A lysine on a loop of the target, a DUF2141 domain-containing protein from Pseudomonadota, sits where the heavy and light chains of an antibody Fv meet. Around it lie more lysines and arginines, interspersed with nonpolar side chains. None of these antibodies has been made or assayed, so every structure and binding effect is a prediction.

Target sequence: MVMFKVAMGLMSAGALFASFPAFAHGQEISNDLDRCGASAKGPAVLVDVRGFAAPTGNVRVQSYPATKSAWLAKGAWLNRIDTTVRPSGGGMRFCVPVPEPGRYAIAVRHDRDGNGKTDISRDGGGFSNNPSISIFNLGKPSVQKAAVNVGPGVTRLTIKLQYM

Starting antibody: VH: QVQLVQSGAEVKKPGASVKVSCKASGYIFIIGYINWVRQAPGQGLEWMGDIDANDGTTQYDKKFQGRVTMTRDTSISTAYMELSRLRSDDTAVYYCARELIILMKPSGIDVWGQGTTVTVSS VL: DIQMTQSPSFLSASVGDRVTITCRASQGIDNDLAWYQQKPEKAPKRLIYAANNLQSGVPSRFSGSGSGTEFTLTISSLQPEDFATYYCQQNDSNPSTFGQGTKLEIK

Predicted structure:
């Protein structure tokens, strides 16, 4: 006798394209602002990044589950947007989808030279809730300070870049 | 001068445990990770895991999960790696290695300890 | 886990030769790759980080290139002190993994 009967309930064609929310780690995405607009289909964070010290280089936006083990850990980011810095009106906006409503943290890095390496004297960083960065913490605040609740719709936040 | 100084060589029997210490100096201990890497005779480098010196959070390679424990004592800037239920194929040189965290990103291993030889023989 | 495959495993060359060692990742690792030199009975020493950045104090004859899955360490003019084993390491995802090594022998 087979106890497993749930799979026999045929899903609609739309349900067949269900994503891998629990296993979608380390995904590079484009910055599709329409996904955070009026036609948004699921949970996302609209991030307004401000305070660029220079209009050059690259900016990286990464989302993380708001857990101690995942926060800023290698390969634990969920989505990553990399793009050239081109500020408008004093900032840049990013749409960061998340797999489901929950607690997340957002990290932003400005690589001013575009060389792909971190340079503490030139590069900038910022986090959701804008915890301060310093030489003492070298840009790694606790996850509790950066965590935000993301509901079923679009959550808006502002991240101010800090430079040392 | 940044240094990682490890405890001395150990000889163990199968089934025993070993605890290797790694004392850091010349930098602020809590701003980075301590990685543990081993090398069996004539073999390559094998990452075992790391510990965040600030909050003690660890990540282990699944090969060692359940047998390895990494700890640190921030008051003496020292990290420890304990490997239990030793087998003869655990015979290796064990290294601790520093990895700084700079602006949200681990920067890779930049300073190595001198290594600790652990011999497991019956 | 991300596997790192180095080639060649052994390399014999003369002083003054240009030497190239390659490292292939089983999946994309961006530029999160480092190169290490290890001499017999010594701890490894970092040569290159972030694929192409020379570590301070390392001679300029060493250089790195590549991104994604293919990476190269080059020694432009081999010196006697370059006899060693060379390892690549990905730092993109845990578990962090090393290539199997390339032993460079000087003729």
């Amino acid at each position: 006798m087979v106890m497993f009967k749930v799979a026999m309930g045929l899903m609609s064609a739309g349900a067949l394209f269900a994503s891998f929310p629990a296993f979608a780690h380390g995904q590079e995405i484009s910055n599709d602002l329409d996904r955070c607009g009026a036609s948004a289909k699921g949970p996302a964070v609209l991030v307004d990044v401000r305070g660029f010290a220079a209009p050059t280089g690259n900016v990286r936006v990464q989302s993380y589950p708001a857990t101690k083990s995942a926060w800023l850990a290698k390969g634990a980011w969920l989505n990553r947007i990399d793009t050239t810095v081109r500020p408008s009106g004093g900032g840049m906006r990013f749409c960061v989808p998340v797999p489901e409503p929950g607690r997340y943290a957002i990290a932003v890095r400005h690589d001013r030279d575009g060389n792909g390496k971190t340079d503490i004297s030139r590069d900038g960083g910022g986090f959701s809730n804008n915890p301060s960065i310093s030489i003492f913490n070298l840009g790694k605040p606790s996850v509790q300070k950066a965590a935000v609740n993301v509901g079923p719709g679009v959550t808006r936040l502002t991240i101010k870049l800090q430079y040392m | 001068q940044v240094q990682l100084v490890q405890s001395g060589a150990e000889v163990k029997k199968p089934g025993a445990s070993v605890k290797v210490s790694c004392k850091a100096s010349g930098y602020i201990f809590i701003i980075g990770y301590i990685n543990w890497v081993r090398q069996a005779p004539g073999q390559g480098l094998e990452w075992m895991g790391d510990i965040d010196a600030n909050d003690g959070t660890t990540q282990y390679d699944k090969k060692f999960q359940g047998r390895v424990t990494m700890t640190r004592d921030t008051s003496i800037s020292t990290a420890y790696m304990e490997l239990s239920r030793l087998r003869s194929d655990d015979t290796a040189v064990y290294y601790c290695a520093r990895e700084l965290i700079i602006l949200m990103k681990p920067s890779g291993i930049d300073v190595w300890g001198q290594g600790t030889t652990v011999t497991v023989s019956s | 886990d991300i596997q790192m495959t180095q080639s060649p495993s052994f390399l014999s060359a003369s002083v003054g030769d240009r030497v190239t060692i390659t490292c292939r990742a089983s999946q994309g690792i961006d530029n999160d790759l480092a190169w290490y030199q290890q001499k017999p009975e010594k701890a490894p020493k970092r040569l290159i980080y972030a694929a192409n950045n020379l570590q301070s104090g390392v001679p300029s004859r060493f250089s790195g290139s590549g991104s994604g899955t293919e990476f190269t360490l080059t020694i432009s003019s081999l010196q006697p002190e370059d006899f060693a084993t060379y390892y690549c390491q990905q730092n993109d995802s845990n578990p962090s993994t090393f290539g199997q090594g390339t032993k460079l022998e000087i003729k």

Numbering is sequential along each chain and follows no antibody scheme. Antibody residues are labelled heavy or light, and all others belong to the target. Each step is compared with the parent sequence, the best design up to that point.

Step 1 combines heavy I30T in CDR-H1 with light D92E in CDR-L3. Heavy Ile30 only grazes Phe136, while light Asp92 shares a backbone hydrogen bond with Gly75. The pair is predicted to improve binding and is carried forward. Heavy Thr30 has no lasting contact, but light Glu92 keeps the backbone bond and takes over a salt bridge to Arg80 from light Asp30. Glutamate's longer reach may explain the gain, although neither mutation is tried alone.

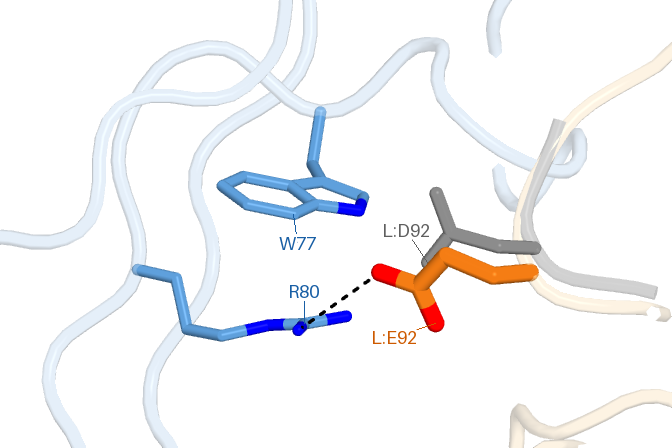
Light D92E is shown with Trp77 and Arg80, the old side chain in gray, the new one in orange and the target residues in blue. Throughout, dashed lines are the polar contacts of just the one model drawn; the discussion ignores those that don't recur across predictions.

Step 2, light N94D, changes a CDR-L3 asparagine that rests against Lys74, the lysine between the chains. The calculation strongly disfavors it. No reliable bound structure emerges, so the cause is unclear, but a nearby lysine is evidently no guarantee that an acid will suit.

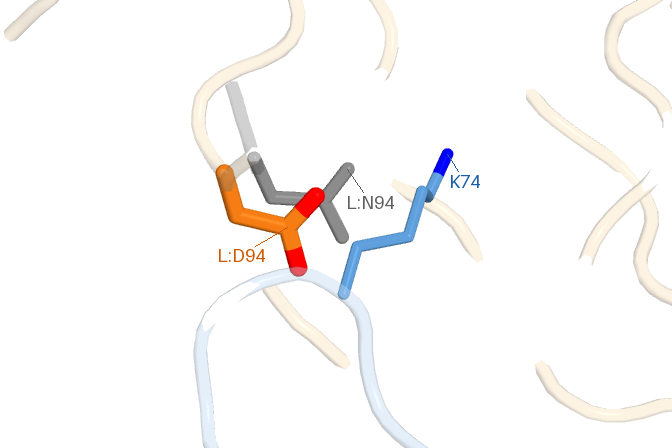
Light N94D appears beside target Lys74.

In step 3, heavy L103D replaces a CDR-H3 leucine lying against Asp123 and Gly124. This is expected to hurt binding badly. The variant cannot be placed with confidence; plausibly, a carboxylate here loses nonpolar contact, is costly to strip of water and repels Asp123.

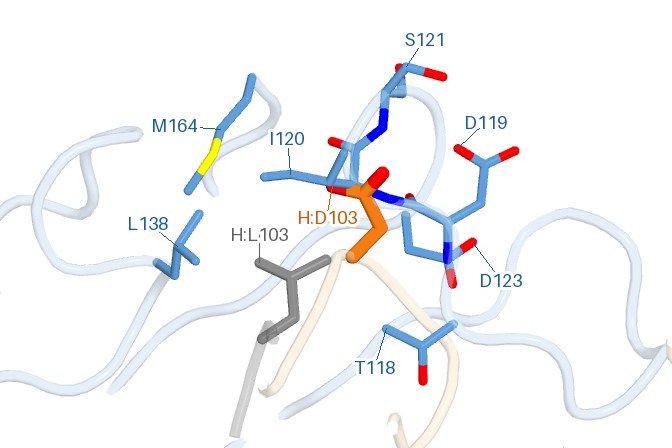
Heavy L103D is laid onto the parent's pose among target residues including Ile120, Asp123, Leu138 and Met164.

Step 4 pairs heavy K105S in CDR-H3 with light N91Q in CDR-L3. Heavy Lys105 sits near the like charge of Arg60, and light Asn91 touches and hydrogen-bonds to Lys74. Together the mutations are predicted to weaken binding. The resulting pose is uncertain, and the blame cannot be divided, but any relief of charge repulsion seems to be outweighed.

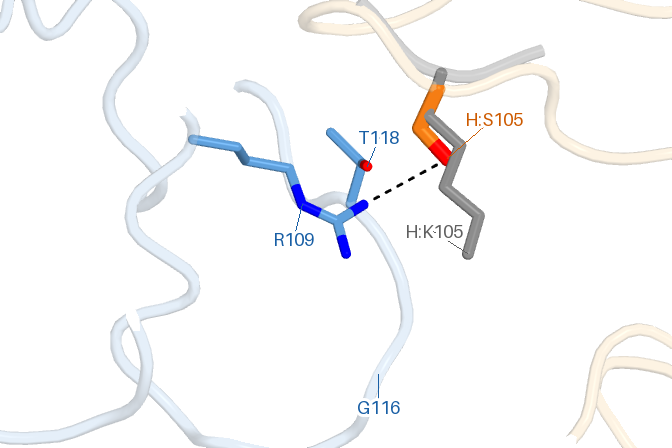
Heavy K105S is drawn with target Arg109, Gly116 and Thr118.

Step 5, light S93A, removes the hydroxyl from a CDR-L3 serine that brushes Lys74 and Gly75. The change is predicted to be neutral, and the parent sequence stands. Alanine makes the same glancing contacts, suggesting that the hydroxyl contributes little.

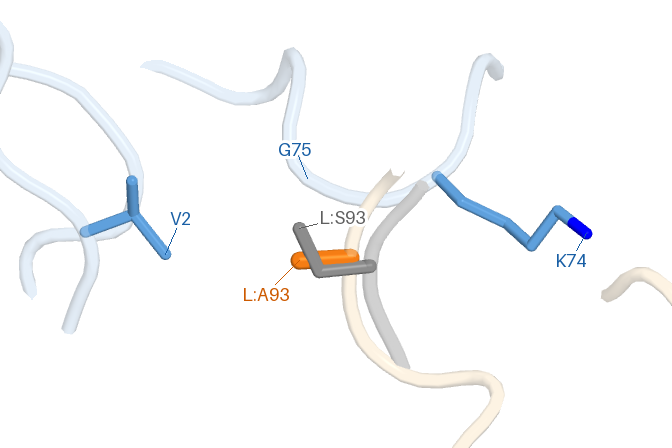
Light S93A is shown near target Val2, Lys74 and Gly75.

Step 6 brings together heavy I109M and light N91E. Heavy Ile109, in CDR-H3, has no stable contact with the target, whereas light Asn91 hydrogen-bonds to Lys74. This combination is predicted to strengthen binding greatly, and both mutations join the parent sequence. Light Glu91 still lies against Lys74 and now forms a salt bridge with it. Elsewhere, heavy Gln59 bonds to the Ser69 backbone, heavy Leu100 meets Leu138, and the backbone of heavy Leu103 bonds to Arg109. Giving the lysine a charged partner is the likeliest explanation, though heavy Met109, still without a steady contact, could act through the shape of its loop.

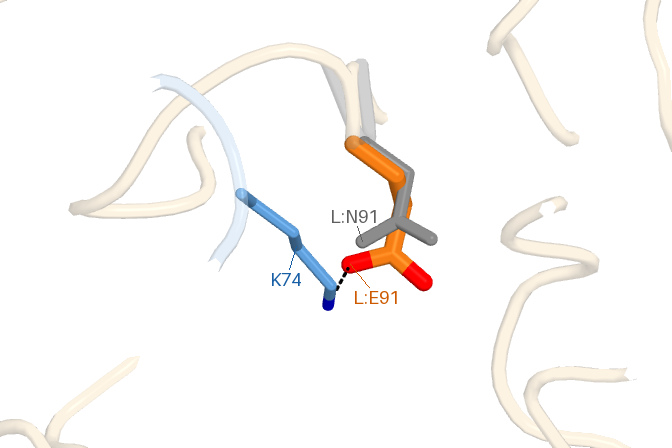
Light N91E appears with target Lys74.

Step 7 is heavy L103N. The leucine now contacts Asp123, Gly124 and Met164, while its backbone hydrogen-bonds to Arg109 and Leu138. The mutation is predicted to be highly deleterious, and it yields no dependable pose. Asparagine is uncharged yet fares poorly, as aspartate does, so the shared problem is probably the replacement of a nonpolar side chain with a polar one.

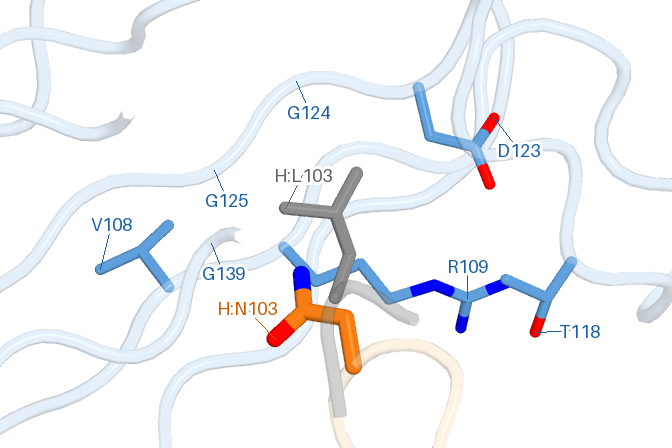
Heavy L103N is shown among target residues including Arg109, Thr118, Asp123 and Gly124.

Step 8 joins heavy K105L to the reversion light E91N. In the parent sequence, heavy Lys105 lies along Arg109 and Thr118, and light Glu91 pairs with Lys74. Binding is predicted to be severely impaired. There is no trustworthy structure to inspect. Losing the salt bridge is a plausible cost, consistent with step 6, but the leucine may also be responsible.

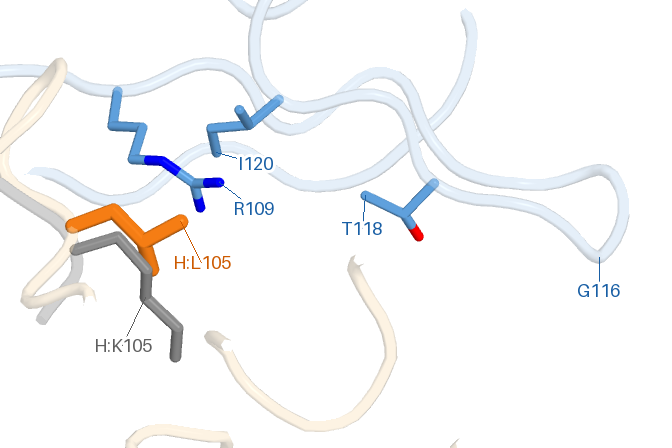
Heavy K105L is drawn with target Arg109, Gly116, Thr118 and Ile120.

Step 9, heavy K105T, changes only that lysine beside Arg109 and Thr118. It is strongly disfavored by the calculation. Threonine hydrogen-bonds to both neighbors, yet hydrogen bonds disappear between heavy Leu103 and Arg109, heavy Asp55 and Lys68, and heavy Gln59 and Ser69. Lysine's long, flexible chain may help seat the antibody in a way that shorter residues cannot, which would also fit the serine and leucine variants. New local bonds must be weighed against changes across the whole interface.

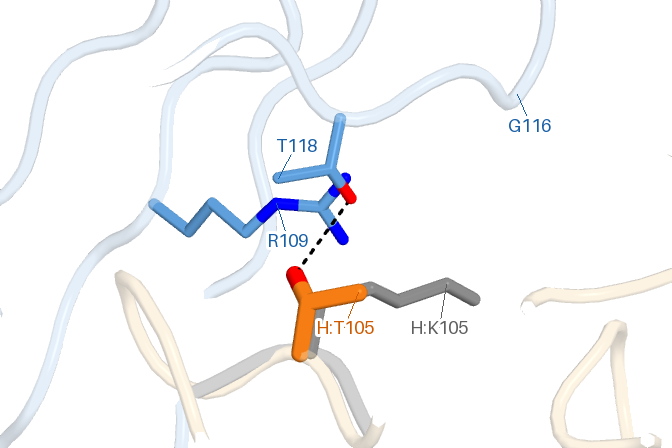
Heavy K105T appears beside target Arg109, Gly116 and Thr118.

Step 10 combines heavy D55A in CDR-H2 with light S93E. Heavy Asp55 rests on Lys68 and makes a backbone hydrogen bond to it, while light Ser93 skims Lys74 and Gly75. The pair is expected to hurt substantially. No well-defined complex results, so the cost could come from removing an acid near Lys68, placing a larger, charged residue in CDR-L3, or both.

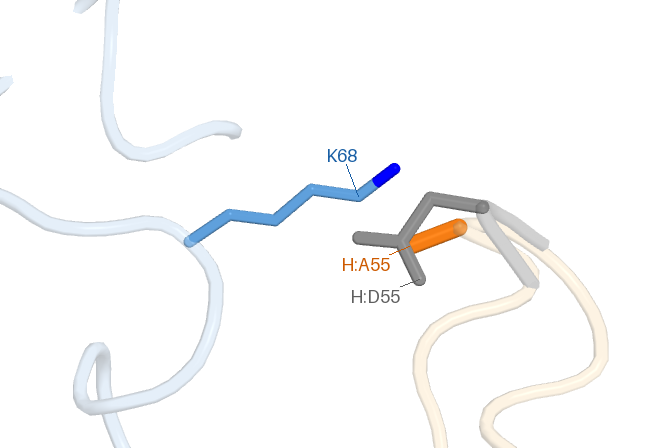
Heavy D55A is laid onto the parent's pose next to target Lys68.

Step 11 trims two side chains through heavy I31V and light S93G. Heavy Ile31, in CDR-H1, leans on Phe136 and Leu138, and light Ser93 has only its marginal contacts. Predicted binding is essentially unchanged, and neither mutation is kept. Valine reaches the same nonpolar pair and glycine still grazes the target, so both positions appear to tolerate a smaller residue.

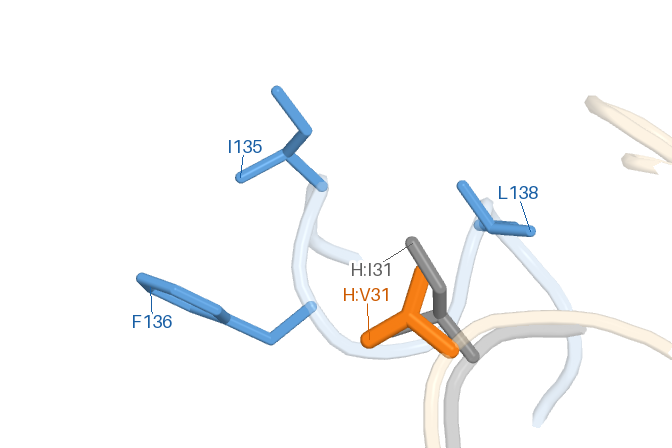
Heavy I31V is shown with target Ile135, Phe136 and Leu138.

Step 12 is heavy Q59S/E99R. Heavy Gln59, in CDR-H2, bonds to the Ser69 backbone, and heavy Glu99, in CDR-H3, forms a salt bridge with Lys74. The double mutation is predicted to impair binding. The pose shifts, serine holds no steady contact, and arginine brings its positive charge up against Lys74. Repulsion is a reasonable suspect, although the two mutations are not separated.

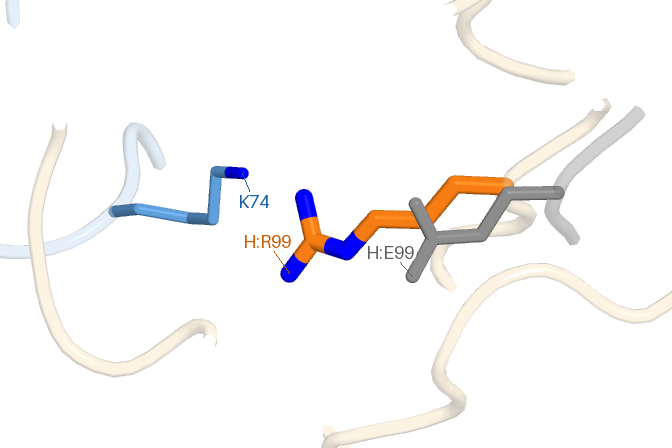
Heavy E99R is drawn beside target Lys74.

In step 13, heavy D55E lengthens the acid that touches Lys68. The calculation shows no clear preference, so aspartate stays. Glutamate forms a salt bridge with Lys68 in place of the backbone hydrogen bond, apparently an even trade.

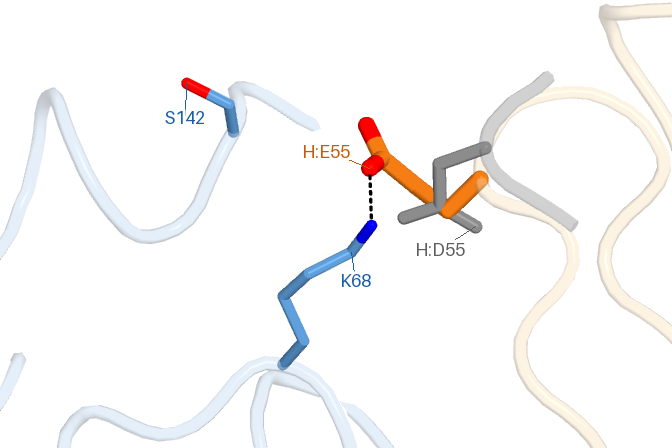
Heavy D55E appears with target Lys68 and Ser142.

Step 14, heavy S107L, replaces a CDR-H3 serine that has no consistent target contact. It is predicted to be beneficial and is retained. Leucine settles against Thr118, which heavy Lys105 no longer touches. Light Asp30 also regains its salt bridge to Arg80, and light Asn94 gains a backbone hydrogen bond with Lys74. The larger side chain probably fills space beside the threonine that serine cannot reach.

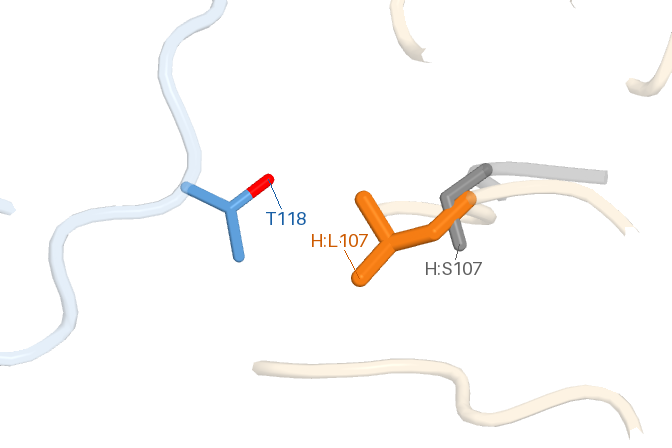
Heavy S107L is shown next to target Thr118.

The best design overall carries heavy I30T/S107L/I109M and light N91E/D92E. Its interface is modelled with confidence, and it is predicted to bind far better than the starting antibody.

Final antibody: VH: QVQLVQSGAEVKKPGASVKVSCKASGYIFTIGYINWVRQAPGQGLEWMGDIDANDGTTQYDKKFQGRVTMTRDTSISTAYMELSRLRSDDTAVYYCARELIILMKPLGMDVWGQGTTVTVSS VL: DIQMTQSPSFLSASVGDRVTITCRASQGIDNDLAWYQQKPEKAPKRLIYAANNLQSGVPSRFSGSGSGTEFTLTISSLQPEDFATYYCQQEESNPSTFGQGTKLEIK

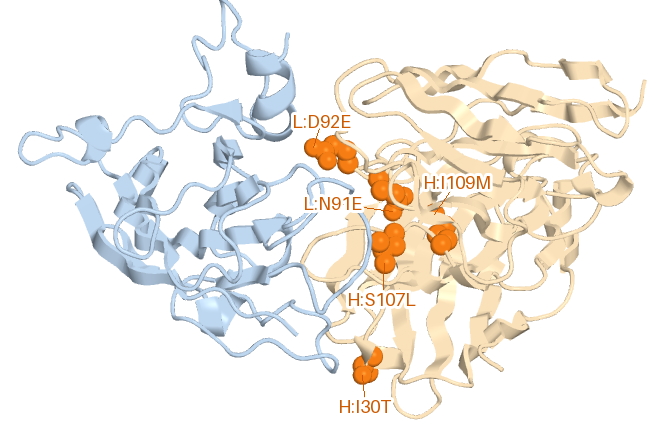
The whole final complex shows the target in pale blue and the antibody in pale orange, with side chains that differ from the start as orange spheres.

Against this target, the predictions favor well-placed acids around a nonpolar CDR-H3. Heavy Glu99 and light Glu91 pair with Lys74, heavy Asp52 with Lys140, light Asp30 with Arg60 and Arg80, and light Glu92 with Arg80. Either acid serves at heavy position 55. The clearest case for a nonpolar side chain is heavy Leu103, and leucine is also preferred to serine at heavy position 107. Heavy Ile102 and Met104 add packing, though neither is varied, and isoleucine or valine at heavy position 31 covers Phe136 and Leu138.

The predictions also favor keeping heavy Lys105, despite its basic neighbors, and a small residue at light position 93. They argue against polar replacements for heavy Leu103, aspartate at light position 94 and, less certainly, a positive charge facing Lys74.